# Nanobody interface with an Acidobacteriota acyl-CoA thioesterase

A glutamate projecting from a helix, among largely hydrophobic neighbors, marked this site on an acyl-CoA thioesterase from an Acidobacteriota bacterium. The target sequence may be a single domain of the enzyme, and the binder was a 122-residue nanobody (VHH).

Target: MRRAVTAVRVRYPEVDRMGVVHHTHFFVWFEIGRTELLRHLGCTYAELEEQGIFMPVVEVFCRYRSPARYDELLEVETALQEVSISRVAFSYHLRRTGSDRVLAEGRTVHATVNRGGEVIRLPVTYRDLLSRP

Starting nanobody: QVQLQESGGGLVQAGGSLRLSCAASGTIFLILDMGWYRQAPGKEREFVATIGLAGTTSYADSVKGRFTISRDNAKNTVYLQMNSLKPEDTAVYYCAVWAILEGSGGRVKPYWGQGTQVTVSS

Folding the sequences together gives this model.
Amino acid sequence: MRRAVTAVRVRYPEVDRMGVVHHTHFFVWFEIGRTELLRHLGCTYAELEEQGIFMPVVEVFCRYRSPARYDELLEVETALQEVSISRVAFSYHLRRTGSDRVLAEGRTVHATVNRGGEVIRLPVTYRDLLSRP
Amino acid sequence: QVQLQESGGGLVQAGGSLRLSCAASGTIFLILDMGWYRQAPGKEREFVATIGLAGTTSYADSVKGRFTISRDNAKNTVYLQMNSLKPEDTAVYYCAVWAILEGSGGRVKPYWGQGTQVTVSS
């Protein structure tokens, strides 16, 4: 339950002459994946904002294994890796649809902050919700 | 290093509109989130809006439906379209970006503009 698979199609035009996607576009797909995961869990960015909770990215990691190419259909598998007092971390595995071969894997770390940008404790109700099996 | 150039502030009557722009330049590997904050006299700085690399937006309740954030990734520029302005929107508006610099090893840091004044008269 703490993971979701999101389909994305390679459509962004920063491919090189060989039709290969620039590696920084994987972070676009990671954002799509975590947004959908949170929606799936009933804990959307919009709901958190209403409660004064914001989660800016403070660290990223991506390991590139194989290129992605224009017009491929890919799947971003996104999982909650860690939910702590003031941080939330996601992991990502990118694959072509129908393949178990990982093209890229990644991680993002997010701080929990208030409307003023100050680090806050993630309320226990949200820590419990995001930690559920 | 990152430089943020804000523009578009000014004086406007209540009910009017303004569009803020903020262009980021420097030794940037990637800009993740971009956003706007504001600070009125005697108040703490407050969140207005953010937009992620994929276009995911967040808004403060006080501006929802009136303000629209957008970004142009090719120009490293974020915009804030402010409609139906009210006197309580009067503030200095600060651009913010969360970016990775070339050679930083994946660490994301916030960078802030100098601010642009928005004044809404009744």
């Amino acid at each position: 339950m703490r993971r979701a698979v999101t389909a994305v199609r390679v459509r962004y035009p920063e491919v090189d002459r060989m039709g290969v996607v620039h590696h920084t576009h994987f972070f676009v797909w990671f954002e799509i994946g975590r947004t959908e995961l949170l929606r799936h869990l009933g804990c959307t960015y919009a709901e958190l904002e209403e409660q004064g909770i914001f989660m800016p990215v403070v660290e990223v990691f991506c390991r590139y294994r194989s290129p992605a190419r224009y017009d491929e259909l890919l799947e971003v598998e996104t999982a909650l890796q860690e939910v702590s007092i003031s941080r939330v971390a996601f992991s990502y595995h990118l694959r072509r649809t129908g393949s178990d071969r990982v093209l890229a894997e990644g991680r993002t770390v997010h701080a929990t902050v208030n409307r003023g940008g100050e680090v806050i404790r993630l309320p226990v109700t949200y820590r419990d919700l995001l930690s559920r099996p | 290093q990152v430089q943020l150039q804000e523009s578009g502030g000014g004086l406007v009557q209540a009910g009017g509109s303004l569009r803020l722009s903020c262009a980021a330049s420097g030794t940037i590997f990637l800009i993740l989130d971009m956003g706007w904050y504001r600070q009125a006299p005697g108040k703490e700085r407050e969140f207005v809006a953010t937009i992620g690399l994929a276009g995911t937006t967040s808004y403060a309740d006080s501006v929802k439906g009136r303000f629209t954030i957008s970004r142009d990734n090719a120009k490293n520029t974020v915009y804030l379209q402010m409609n139906s302005l009210k006197p309580e929107d009067t503030a200095v508006y600060y651009c913010a970006v969360w970016a990775i610099l070339e050679g930083s090893g994946g660490r994301v840091k916030p960078y802030w503009g100098q601010g642009t004044q928005v004044t809404v008269s009744s």

All structures and binding outcomes came from computed models of the complex, and none was measured. Numbering runs sequentially along each chain rather than following an antibody scheme.

The glutamate was the target's Glu31. In the starting model, it formed hydrogen bonds with the binder's CDR2, while CDR1 lay against the target's Thr24, Phe27 and Val57. CDR3 paired with the backbone of a target strand at Val58 and Val60. Each variant was compared with the current lead, initially the starting nanobody.

## Contacts of the three loops

L30F in CDR1, together with Y59L in CDR2, was predicted to bind worse. The binder's Leu30 had rested on the target's Phe27, whereas its Tyr59 had no consistent partner. The variant could not be placed confidently on the target, so the cause was uncertain and neither replacement could be singled out.

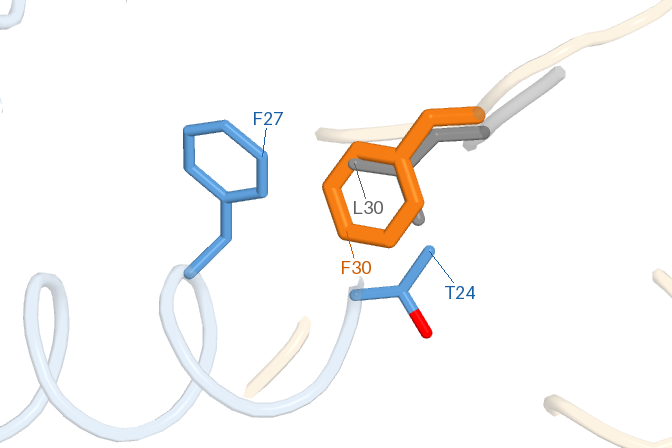
L30F near target Thr24 and Phe27, with the old side chain in gray, the new one in orange and target residues in blue. Dashes in these pictures mark polar contacts in a single prediction; the description keeps to bonds found in a majority of the models.

The calculation disfavored S58Y in CDR2. The binder's Ser58 had been hydrogen-bonded to the target's Glu49. Tyrosine also has a hydroxyl, but carries it on a long ring that may not have fitted. With no reliable pose, that explanation remained tentative.

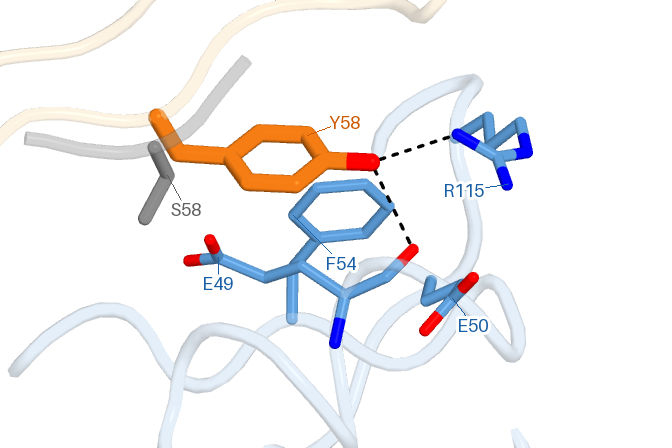
S58Y with target Glu49, Glu50, Phe54 and Arg115.

For the CDR3 pair W98F and V108N, the predicted effect was negative. The binder's Trp98 had only grazed the target's Pro56 and Val57, while its Val108 lay across target residues 57 to 59 and bonded to Val58 backbone to backbone. A polar asparagine may have suited that valine-rich strand poorly, but two residues changed and the resulting pose was uncertain.

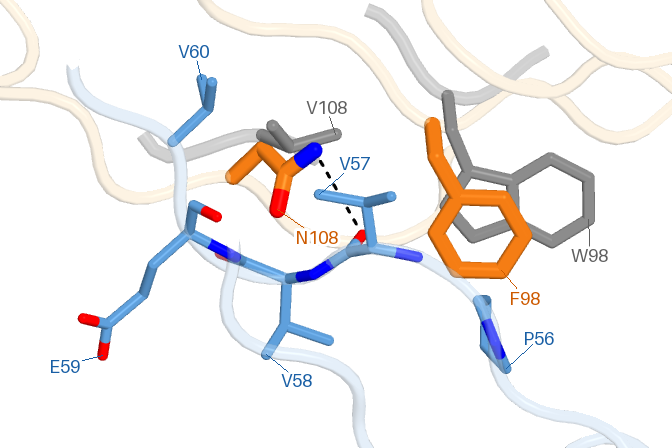
V108N and W98F beside the target segment from Pro56 to Val60.

L30I alone was predicted to weaken binding. Isoleucine is as hydrophobic as leucine but branches closer to the backbone, which may have spoiled the fit against the target's Phe27. No dependable pose emerged to check this, and the starting nanobody remained the current lead.

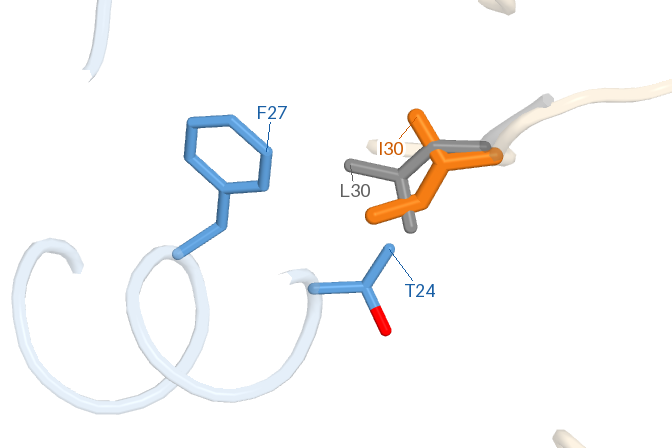
L30I next to target Thr24 and Phe27.

## The acidic patch and the strand

G52R in CDR2 and G106R in CDR3 were together strongly favored by the calculation. The binder's Gly52 had scarcely reached the target's Glu31, whereas Arg52 lay against the target's Glu31 and Tyr45 and formed a salt bridge with its Glu49. The binder's Arg106 kept the glycine's backbone bond to target Val60 and added side-chain packing on Val60 and Phe61.

Elsewhere, the binder's Phe29 gained contact with target His23. An unfavorable approach of the binder's Asp33 to target Glu31 disappeared, as did a hydrogen bond from the binder's Thr56 to that glutamate. Both arginines plausibly filled space the glycines had left empty, although this variant could not divide the credit. It became the current lead.

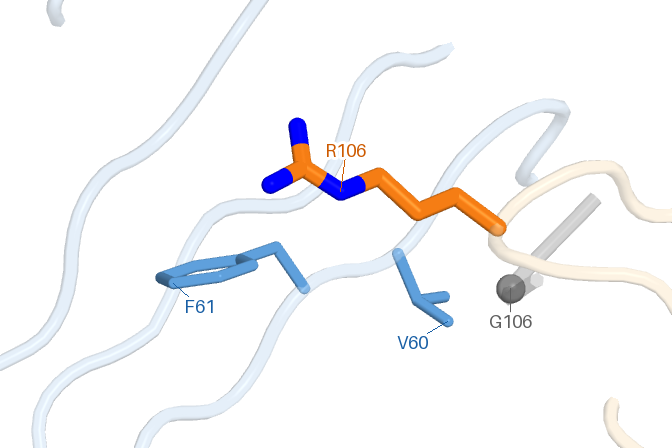
G106R against target Val60 and Phe61.

I100L in CDR3 was predicted to bind better and was carried forward. The local contacts did not explain this, since leucine touched the target's Val60 less than isoleucine had. The binder's Trp98 and Val108 gained packing on target Pro56 and Glu59, respectively, so the loop may have settled more comfortably. The gain came even though the binder's Asp61 moved near the like-charged target Glu50.

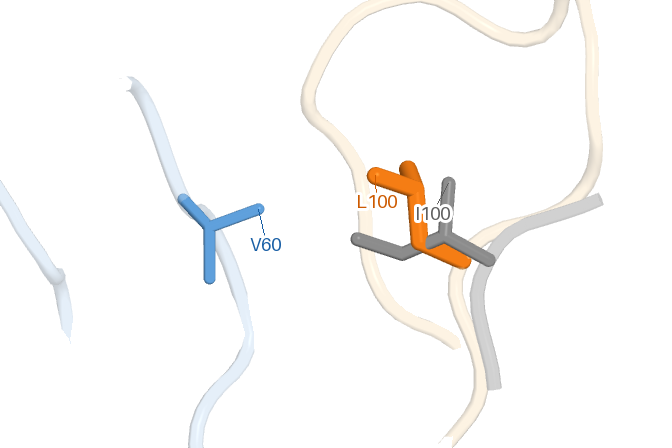
I100L beside target Val60.

Combining R52I and G55M in CDR2 had a strongly negative predicted effect. The binder's Ile52 still touched target Glu31, but lost the packing on Tyr45 and the salt bridge to Glu49. Its Met55 found no lasting partner where glycine had brushed Glu31, and its Phe29 left target Thr24. Removing a positive charge from an acidic patch was a likely cause, though not an isolated one.

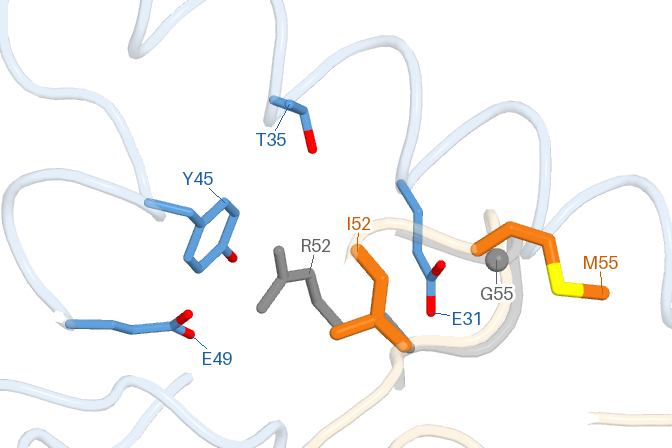
R52I and G55M with target Glu31, Thr35, Tyr45 and Glu49.

The variant with D33G in CDR1 and S58E in CDR2 was predicted to bind far worse. The binder's Asp33 had by then formed a hydrogen bond to the backbone of target Val57, which glycine gave up. At binder position 58, a hydrogen bond to target Glu49 gave way to a pairing of negative charges. Either could have been costly, and a new salt bridge from the binder's Arg52 to target Glu31 did not compensate.

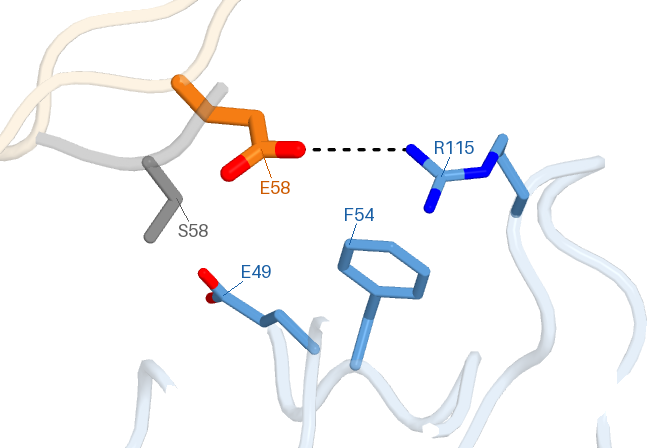
S58E with target Glu49, Phe54 and Arg115.

L30D with R106S was heavily disfavored by the calculation. The binder's Asp30 touched target Thr24 as well as Phe27, but put a charge against an aromatic ring where leucine had been. Its Ser106 kept the backbone bond to target Val60 while losing the packing on Val60 and Phe61. Both replacements plausibly gave up hydrophobic contact, and neither was kept.

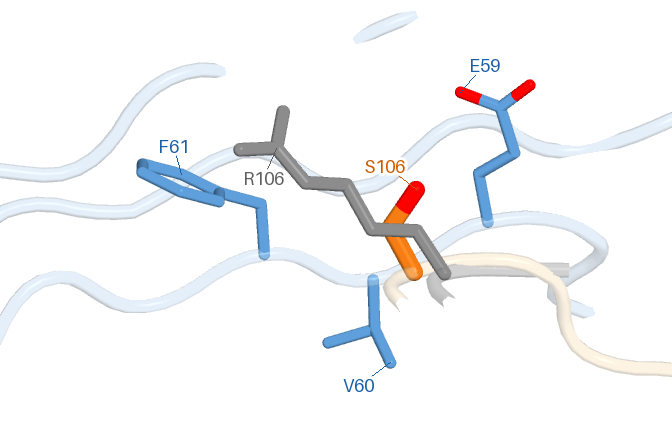
R106S near target Glu59, Val60 and Phe61.

## The helix face and its surroundings

The predicted effect of F29L in CDR1 with T56Y in CDR2 was positive, making this variant the current lead. The binder's Leu29 had less contact with target Thr24 than phenylalanine had. Its Tyr56, however, spread across the target's Glu31, Ile32 and Thr35, where threonine had only skimmed Glu31. A broad ring covering the helix was the likelier source of the gain, although the replacements were not tested separately.

The binder also gained a salt bridge from Arg52 to target Glu31, packing of Leu100 on target Val60, and a hydrogen bond from framework Arg45 to the backbone of target Gly116.

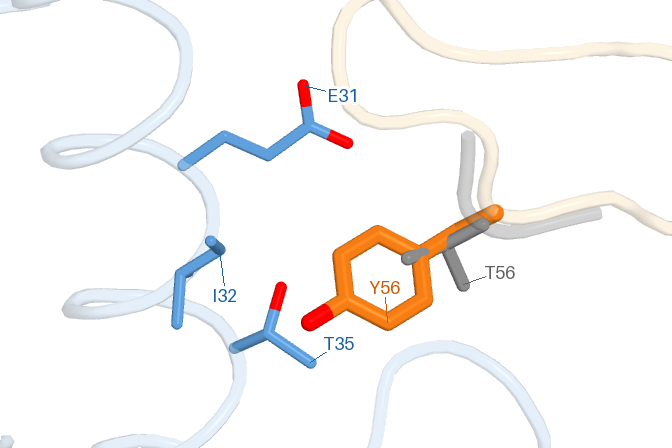
T56Y against target Glu31, Ile32 and Thr35.

R106F was predicted to bind worse. The binder's phenylalanine preserved the backbone bond to target Val60 and the contact with Phe61, but no longer packed on Val60. Arginine's long, flexible side chain seemed better able to cover both residues than a rigid ring.

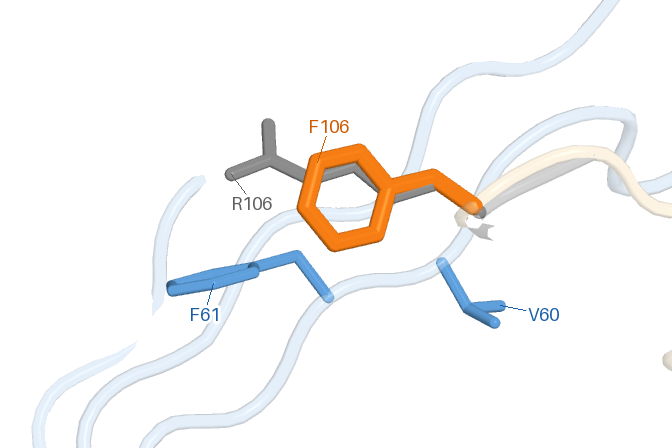
R106F beside target Val60 and Phe61.

Reverting binder position 52 with R52G had a large negative effect on predicted binding. The salt bridges to target Glu31 and Glu49 vanished, along with the packing on Glu31 and Tyr45. The pose shifted, and the binder's Asp33 lost its bond to target Val57. This single replacement isolated the contribution of Arg52 and suggested that it helped hold the whole nanobody in position.

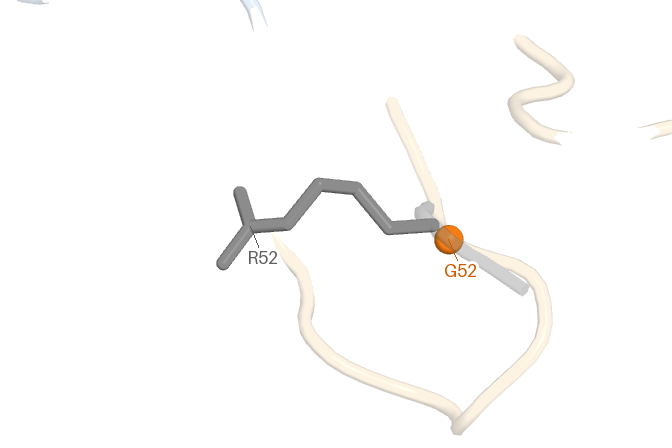
R52G, with the old binder laid onto the new pose and no target residue close enough to be drawn.

The calculation disfavored L53N in CDR2. Asparagine retained the binder's backbone hydrogen bond to target Glu31 and its contact with Val28, but lost Phe27. The binder's Asp33 also exchanged its bond to target Val57 for an unfavorable approach to Glu31. A shorter, polar side chain appeared to cover this hydrophobic spot less well.

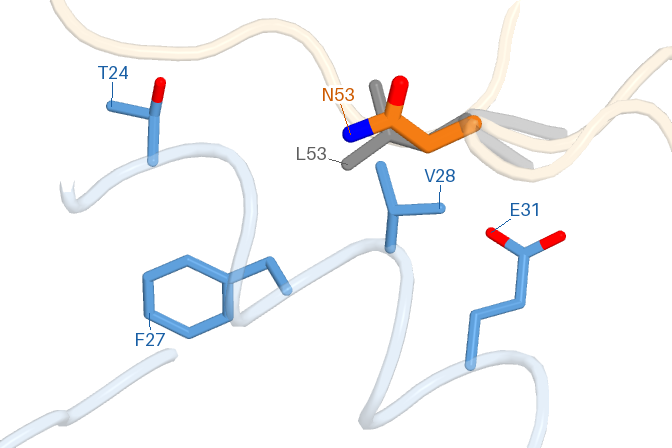
L53N with target Thr24, Phe27, Val28 and Glu31.

R52D with Y56F was predicted to bind much worse. The first replacement put a negative charge where the binder's arginine had bridged target Glu31 and Glu49. The second removed the hydroxyl from the ring lying on target Glu31, Ile32 and Thr35. Repulsion was the more obvious suspect, but the model gave no trustworthy pose, and the hydroxyl's role stayed unresolved.

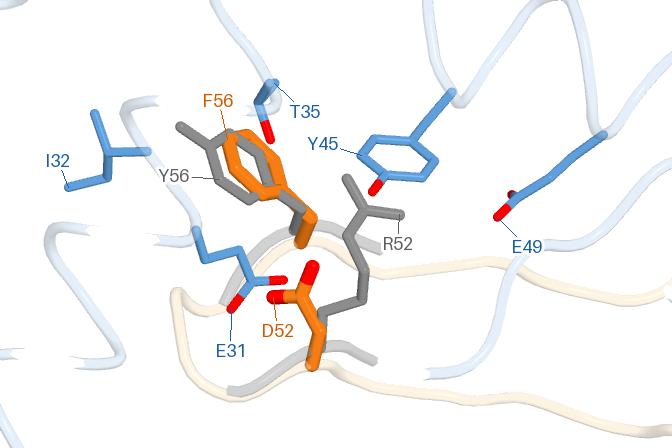
R52D and Y56F with target Glu31, Ile32, Thr35, Tyr45 and Glu49.

## CDR1 and the flanks of the site

Together, D33I and S58D were strongly disfavored by the calculation. The binder's Ile33 kept aspartate's contact with target Pro56 but could not hydrogen-bond to the Val57 backbone through its side chain. Its Asp58 pressed a negative charge against target Glu49, and its framework lost hydrogen bonds to the target's Arg115 and Gly116. As with D33G and S58E, positions 33 and 58 changed together, so their costs could not be separated.

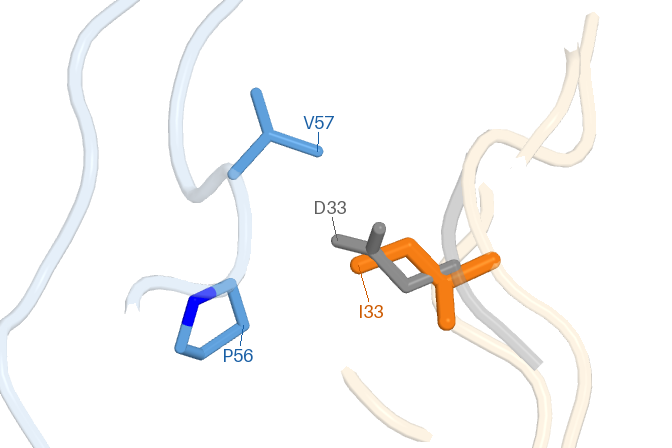
D33I beside target Pro56 and Val57.

For L30F with L32I, both in CDR1, the predicted effect was negative. The binder's Phe30 touched target Thr24 and Phe27 just as leucine had, so its contacts explained little. Its Ile32 kept target Val57 but lost Val60, which may have contributed. The current lead was unchanged.

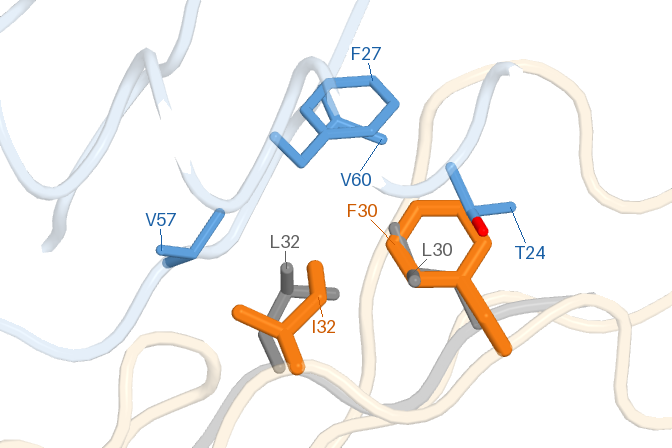
L30F and L32I with target Thr24, Phe27, Val57 and Val60.

## The resulting interface

The best design overall carried F29L, G52R, T56Y, I100L and G106R. It was predicted to bind far better than the starting nanobody, and its interface was modelled with confidence.

Final nanobody: QVQLQESGGGLVQAGGSLRLSCAASGTILLILDMGWYRQAPGKEREFVATIRLAGYTSYADSVKGRFTISRDNAKNTVYLQMNSLKPEDTAVYYCAVWALLEGSGRRVKPYWGQGTQVTVSS

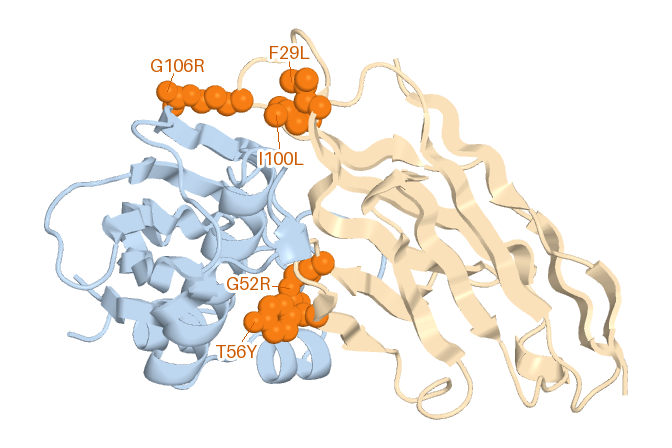
The whole final complex, with the target in pale blue, the binder in pale orange and side chains that differ from the start as orange spheres.

Most clearly, the predictions favored a long, positive side chain at binder position 52, with arginine bridging the target's Glu31 and Glu49 and resting on its Tyr45. Around it, the preferred binder had a small hydrogen-bonding serine at 58 facing target Glu49 and a tyrosine at 56 covering the helix. Leucines at binder positions 30 and 53 suited the hydrophobic surface around target Phe27.

Along the target's strand, the models favored backbone pairing through binder positions 106 and 108, with arginine and valine supplying the packing. The binder's Leu32 and Leu100 covered target Val60, and its Asp33 bonded to the backbone of target Val57.

The calculations argued against acidic binder residues at 52 or 58, a bulky ring at 58, and polar replacements at 30, 53 or 108, although much of that evidence came from paired replacements. Even exchanges between leucine and isoleucine changed predicted binding, so side-chain shape appeared to matter alongside hydrophobicity.